Interviewer: The site on this target, a conjugal transfer protein from Pseudomonadota, combines an open strand edge, exposed hydrophobic side chains and scattered charges. How does a minibinder cover the greasy parts while satisfying the polar groups around them?

The target sequence is: MAGFDEGAEVKKSVLAILLCAALNAMAHADEPFSTKYQIVVPPAPQFTPTKVWDDGKFTYIQLRAPYHGDLPVVLEELDGGKYALVNARWDEKASCFVVPKLIDRVVLRMDEKHVEIIRS

The starting binder is: MKRITITLEEDENGNFNPPVEQDDPNLLFSAKSQKGLLDFKERVRKELGVDEVLIIIIPPPPQ

Predicted complex (target, then binder):
């Protein structure tokens, strides 16, 4: 990031502020990309996502923010009743799992509770 | 790329355990958290010197 500015460099400071605002909007906001996900859960555990979306490359699974408590395991549901462990990163600031792929069926598991997320 | 697959069995309490027939001490591992599973995956990747480890979870058979 450009580190300093005075006088004619005010425009650079404004650009930096706009970039930070855009980054905050991305961390906060609903993405305008694909939101075609169905969340299937009875009953609704504390780790139920409030929103799931993707940008064509990454999948984002938003939990209640701020999230309190243990995190669920993130699994991909496969044919035959099997699951594959998903390499999901937890963004604590956003209370959001970030997955570097698109997944058709995701299951969040903690103890005996689960939430199913189906991409349509 | 060299990929190995490790199978774990889920019990009724949400623990992921090695299959009963698993006798490799490097693979005798149990966890119930995402962090524990990812840490295990990375440890095995390094110890076996492979490019990728895929963890597969199988639920218990219905009674």
């Amino acid at each position: 990031m450009a580190g300093f500015d005075e006088g004619a460099e005010v425009k650079k400071s404004v650009l930096a502020i706009l970039l930070c605002a855009a980054l905050n909007a991305m961390a906060h906001a609903d993405e305008p990309f694909s939101t075609k996900y169905q969340i299937v859960v009875p009953p609704a555990p504390q780790f139920t996502p409030t929103k799931v979306w993707d940008d064509g490359k990454f999948t984002y699974i938003q939990l209640r923010a701020p999230y309190h408590g243990d995190l669920p395991v993130v699994l991909e549901e496969l044919d035959g009743g099997k699951y594959a462990l998903v390499n999901a990163r937890w963004d604590e600031k956003a209370s959001c799992f970030v997955v570097p792929k698109l997944i058709d069926r995701v299951v969040l598991r903690m103890d005996e509770k689960h939430v199913e997320i189906i991409r349509s | 790329m060299k990929r190995i697959t490790i199978t774990l069995e889920e019990d009724e309490n949400g623990n992921f355990n090695p299959p009963v027939e698993q006798d490799d001490p490097n693979l005798l591992f149990s966890a119930k958290s995402q962090k524990g599973l990812l840490d295990f995956k990375e440890r095995v990747r390094k110890e076996l010197g492979v490019d990728e480890v895929l963890i597969i979870i199988i639920p218990p058979p219905p009674q």

Designer: Every structure and change in binding here is predicted, not measured. The binder has 63 residues, so any higher number belongs to the target. Its third strand pairs through I55 and I57 with the backbone of target L85 and Y83, while its helix lies against V73, V74 and L85. Each variant is compared with the reference, the best design so far.

Interviewer: Does E10L with I57V make a better binder?

Designer: No, it is predicted to be on par with the start. In the first strand, leucine trades the salt bridge with target R109 for packing against it. Valine keeps the backbone bond and packing with Y83, though binder I58 leaves K82. Neither replacement is kept.

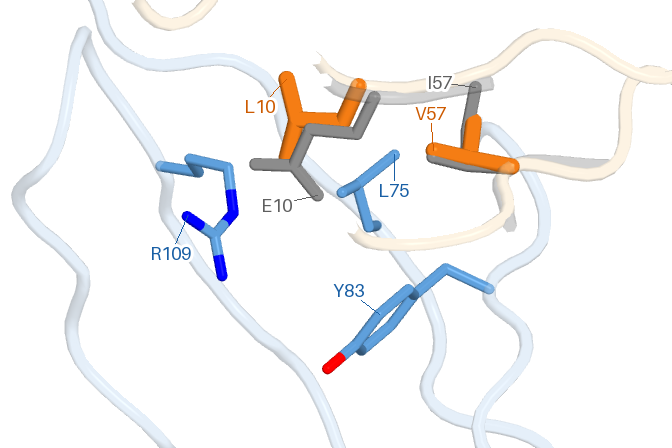
E10L and I57V are shown with old side chains gray, new ones orange, and target L75, Y83 and R109 blue. Throughout, dashed lines are the polar contacts of just the one model drawn; the description keeps to bonds found in a majority of the models.

Interviewer: Does the L38Q variant lose affinity?

Designer: No, predicted affinity is preserved. This helix position still rests on target L85, and the amide adds a hydrogen bond to the V86 backbone. However, binder Q34 loses its own bond there, and F16 and I57 lose packing, which may cancel any gain. The reference stands.

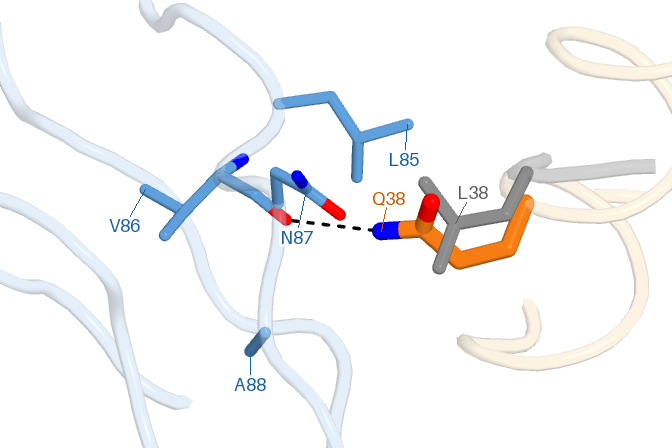
L38Q is shown beside target L85, V86, N87 and A88.

Interviewer: Does G14N impair binding?

Designer: No, modelled binding is left intact. Glycine in the second strand only grazes target D111, whereas asparagine packs against it and bonds to its backbone. Meanwhile binder F16 comes off V73 and I58 off K82. The start remains the reference.

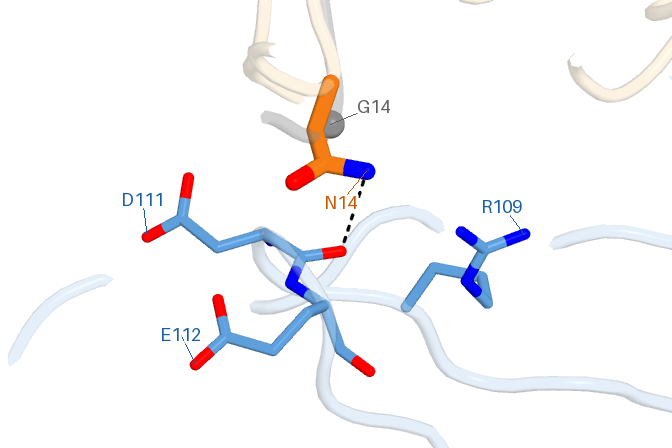
G14N is shown with target R109, D111 and E112.

Interviewer: Would you expect K41Q to destabilise the complex?

Designer: No, stability is expected to stay the same. This helix lysine brushes target L85 and N87, and glutamine brushes only L85, so little seems to depend on the charge. The reference is unchanged.

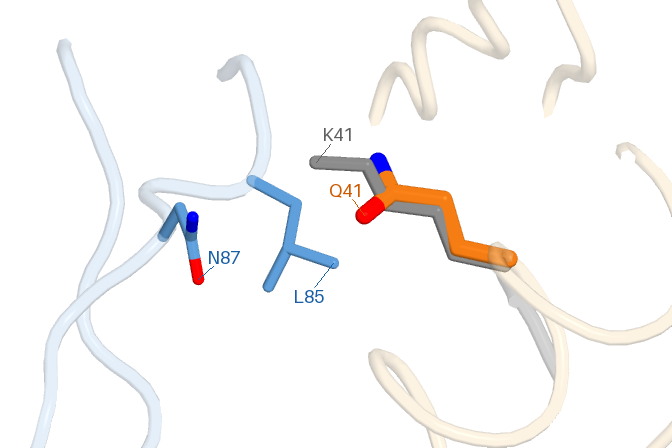
K41Q is shown near target L85 and N87.

Interviewer: Is the I55K version a better binder?

Designer: No, it is predicted to be poorer and is dropped. Isoleucine pairs with the backbone of target L85 and packs against that residue. The lysine variant cannot be placed reliably, so I can only infer that a charge suits this hydrophobic spot badly.

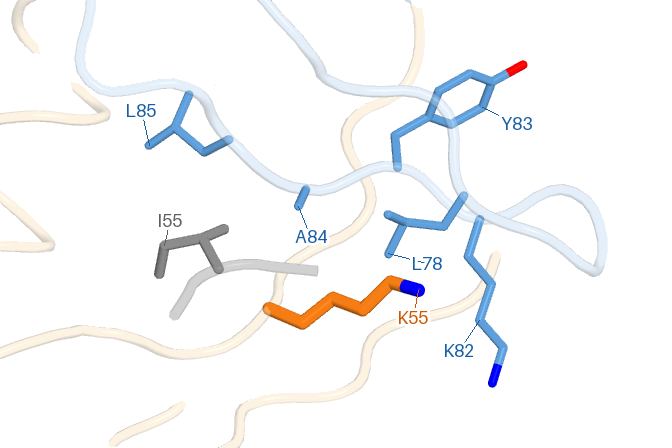
I55K is laid onto the earlier design's pose, with target Y83, A84 and L85.

Interviewer: Does I56F with P59Y cost affinity?

Designer: No, computed affinity holds. On the pairing strand, phenylalanine retains target K82 and A84 and reaches L78. In the following loop, tyrosine gives up G81, keeps Y83, and both packs and hydrogen-bonds with R109. Binder Q34, I57 and I58 lose earlier contacts, perhaps offsetting the additions. Neither is adopted.

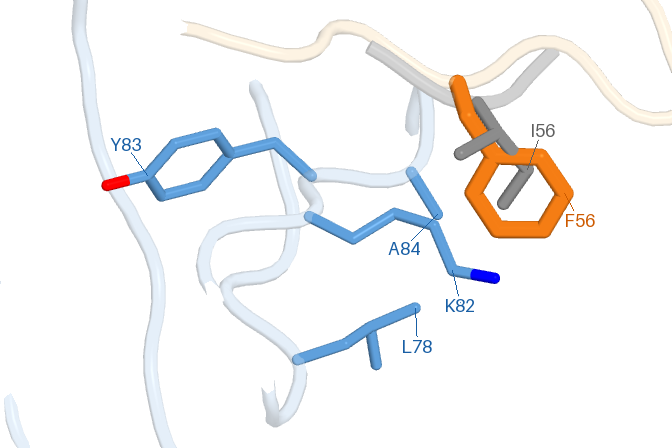
I56F is shown with target L78, K82, Y83 and A84.

Interviewer: Does L37W impair binding?

Designer: No, predicted binding is about the same, and leucine stays. Tryptophan covers the same target V73 and L85 from the helix. Binder Q34 gains F97, but it and F16 lose V73, so the larger ring appears mainly to redistribute packing.

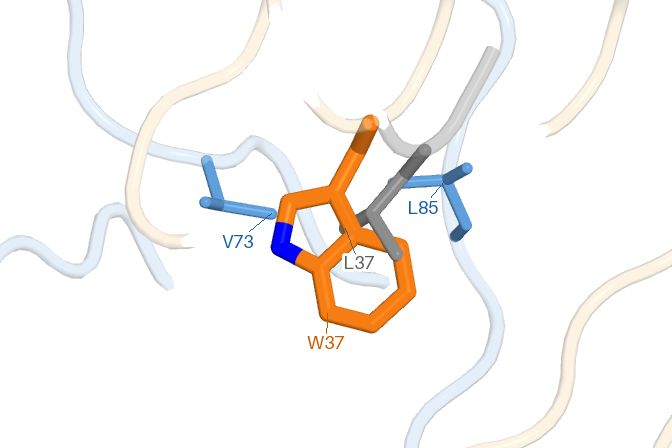
L37W is shown against target V73 and L85.

Interviewer: Would A31G with K41Q destabilise the complex?

Designer: No, the complex is predicted to be stabilised, and this becomes the reference. Loop position 31 has no lasting target contact before or after, position 41 stays marginal, and binder L38 gains packing on N87. K41Q alone was neutral, which points to the glycine or the combination. Glycine might let the loop seat the helix better, but the contacts do not establish that.

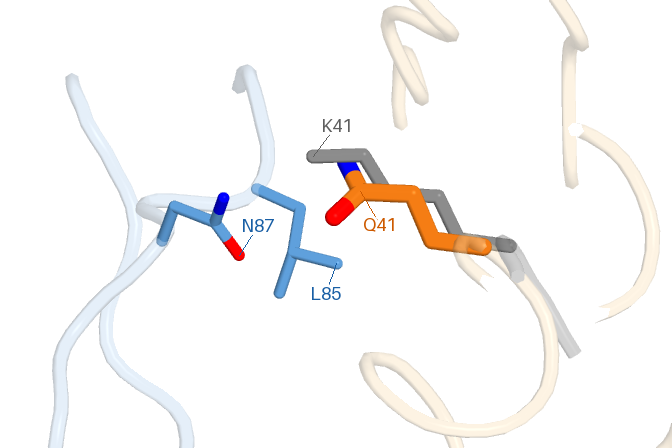
K41Q is shown alongside target L85 and N87.

Interviewer: Is I56Y better than this reference?

Designer: No, it is a poorer binder in the prediction. Tyrosine keeps target A84 and reaches L78 but abandons K82. Isoleucine, which stays, favours strand geometry and may fit better along the lysine's hydrocarbon stem.

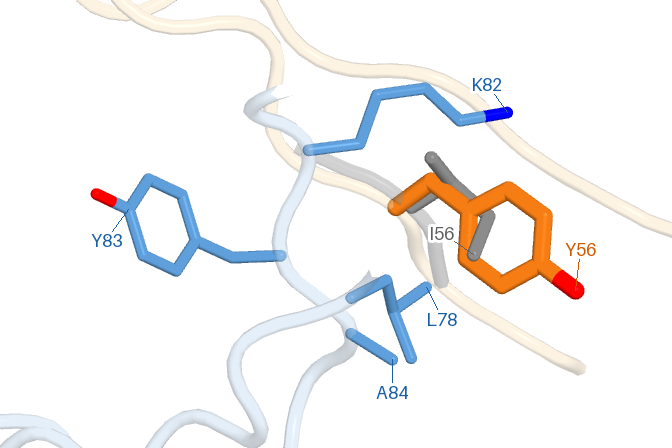
I56Y is shown with target L78, K82, Y83 and A84.

Interviewer: Does the variant with L38I and I57M lose affinity?

Designer: Yes, predicted affinity falls, and both are discarded. Position 38 holds target L85 but loses N87. Methionine keeps the backbone bond to Y83 while its packing moves to L75 and L85, and binder F16 leaves V73. Either replacement could be responsible.

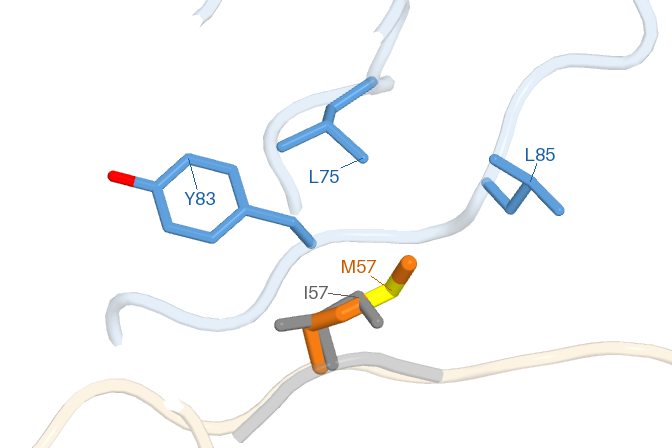
I57M is shown among target L75, Y83 and L85.

Interviewer: Does L38Q impair binding on the current reference?

Designer: No, computed binding is intact. Glutamine gives up leucine's packing on target L85 and N87 and hydrogen-bonds to the A88 backbone, which plausibly compensates. Leucine remains.

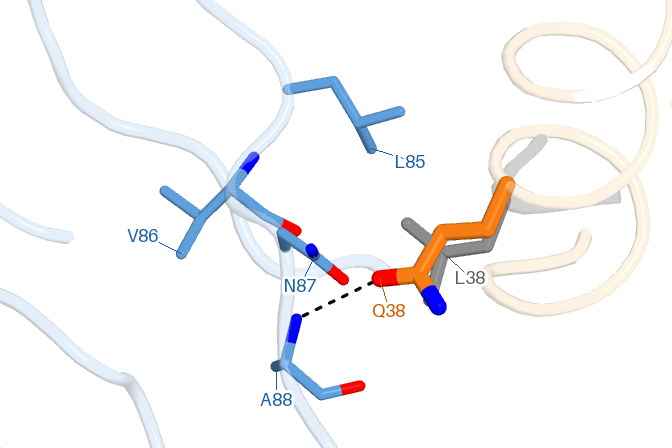
L38Q is shown with target L85, V86, N87 and A88.

Interviewer: Would you expect I56F alone to destabilise the complex?

Designer: Yes, destabilisation is predicted, so I56 stays. Like tyrosine, phenylalanine exchanges target K82 for L78, though binder I57 gains L75. In the earlier, neutral pairing with P59Y it retained K82, which suggests that contact matters, although the reference also differed.

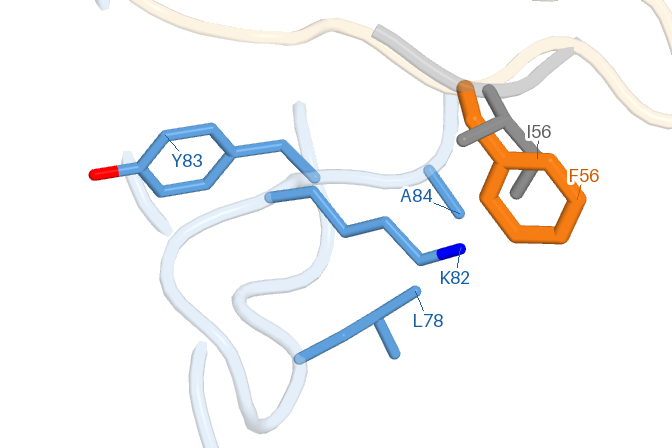
I56F is shown beside target L78, K82, Y83 and A84.

Interviewer: Does G14N make the current reference a better binder?

Designer: Yes, it is predicted to be better and is carried forward. Glycine has no stable contact here, while asparagine lies against target D111. Binder F16 and I57 lose packing, and Q34 its bond to V86. The contacts do not explain why this replacement helps now when it was neutral before.

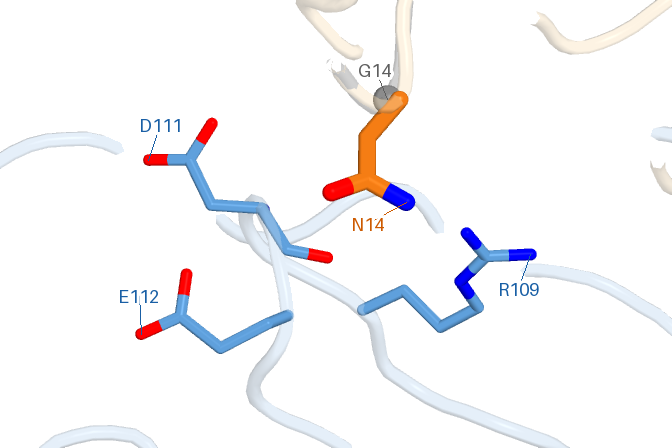
G14N is shown near target R109, D111 and E112.

Interviewer: Does L38T lose affinity?

Designer: Yes, the predicted loss is large, and it is rejected. Threonine hardly reaches target L85, where leucine packed, and binder N14 and K32 both lose D111, although Q34 regains V86. A short, beta-branched residue probably covers too little and suits the helix poorly.

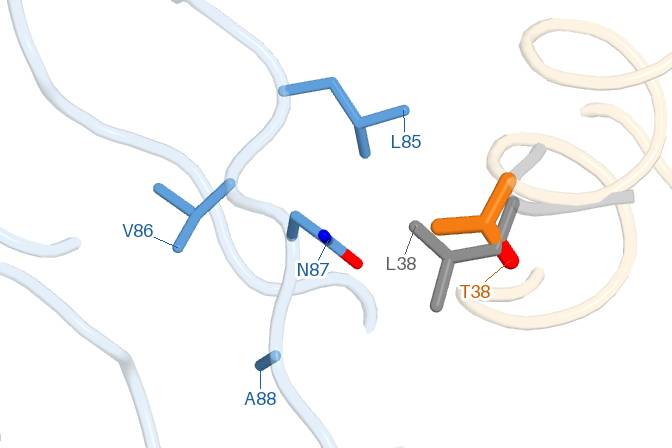
L38T is shown with target L85, V86, N87 and A88.

Interviewer: Does L38K impair binding?

Designer: Yes, modelled binding is severely impaired, so leucine stays. No dependable structure emerges to show what replaces its packing on target L85. Since neutral glutamine was tolerated on earlier references, charge is the likelier problem than polarity alone.

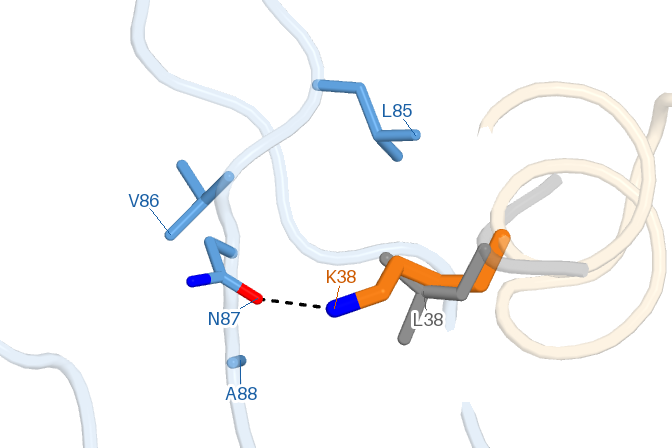
L38K is shown beside target L85, V86, N87 and A88.

Interviewer: Would I57H destabilise the complex?

Designer: Yes, strong destabilisation is expected, and the reference stands. Isoleucine here packs against target L75 and pairs with the Y83 backbone. The variant's placement is uncertain, but a rigid, polar ring may fit this hydrophobic space badly and disturb the pairing.

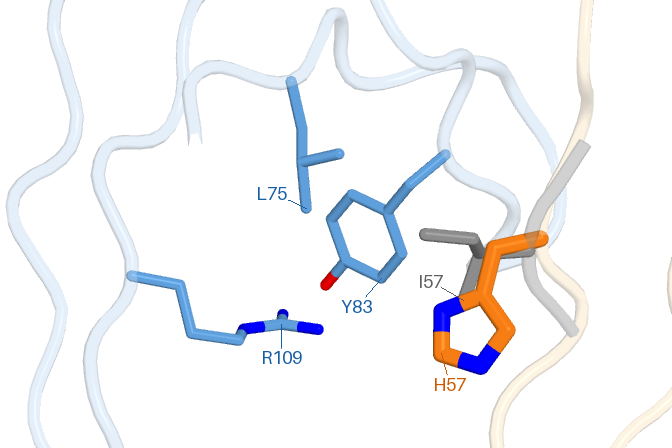
I57H is shown with target L75, Y83 and R109.

Interviewer: Is the P60K version a better binder?

Designer: Yes, it is predicted to be better and becomes the reference. The loop proline makes no persistent contact, whereas lysine forms a salt bridge with target E112. Binder N14 also gains a hydrogen bond to E112, and I57 recovers its packing on Y83. The benefit plausibly comes from engaging this acidic loop.

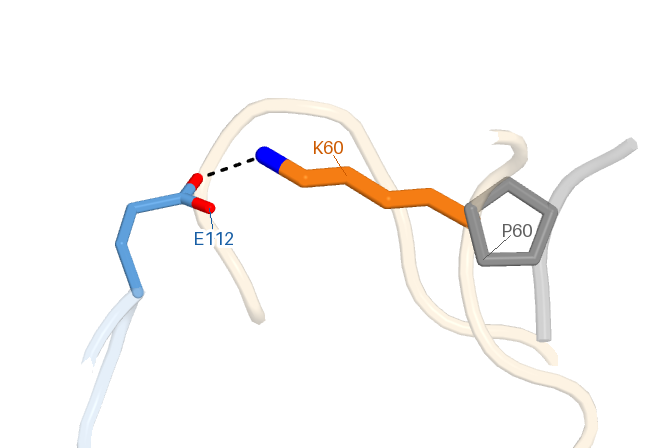
P60K is shown with target E112.

Interviewer: Does E10D with P59E lose affinity?

Designer: Yes, computed affinity drops sharply, and neither is kept. Aspartate still bridges to target R109. Glutamate keeps the packing on Y83, hydrogen-bonds to it, and pairs with the G81 backbone where proline only packed. Yet binder N14 loses E112, and I57 and I58 lose packing on Y83 and K82. Those losses may outweigh the new bonds, but neither replacement can be singled out.

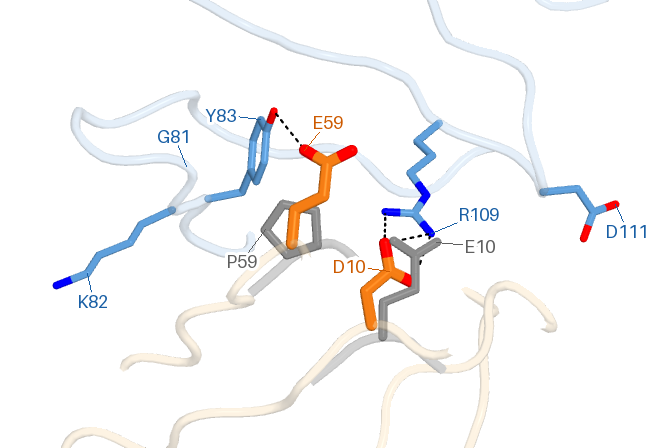
E10D and P59E are shown with target G81, K82, Y83, R109 and D111.

Interviewer: Which design is best overall?

Designer: The one carrying G14N, A31G, K41Q and P60K. It is predicted to bind far better than the start, with a confidently modelled interface.

Its sequence is: MKRITITLEEDENNNFNPPVEQDDPNLLFSGKSQKGLLDFQERVRKELGVDEVLIIIIPKPPQ

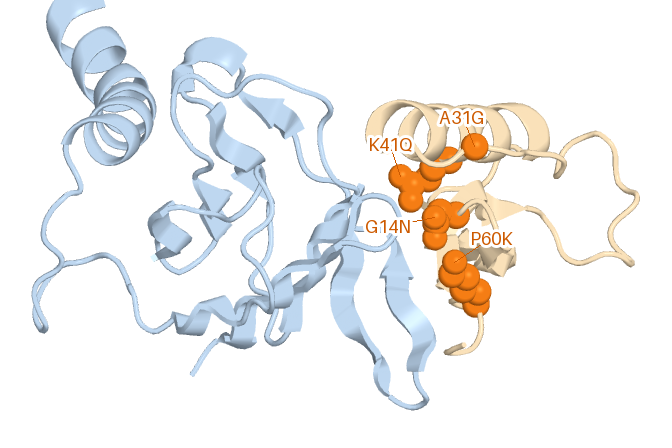
The final complex shows the target in pale blue and the binder in pale orange, with side chains that differ from the start as orange spheres.

Interviewer: What does this target want from a binder?

Designer: The predictions favour a strand paired with target Y83 and L85, with aliphatic side chains at binder 55 and 57 and isoleucine at 56 against K82 and A84. On the helix, Q34 bonds to the target backbone, while L37 covers V73 and joins L38 on L85. Position 37 accepts a larger hydrophobe, and 38 accepts glutamine.

Around that core, they favour complementary polar groups: binder N14, K32 and K60 facing target D111 and E112, with E10 opposite R109, though that bridge appears dispensable. Glycine at 31, together with Q41, helps without a steady contact of its own.

They disfavour lysine at 38 or 55, threonine at 38, histidine at 57 and an aromatic replacement at 56 on its own, as well as L38I with I57M and E10D with P59E. A new contact needs weighing against those it displaces, and a neutral replacement can be worth revisiting once the reference changes.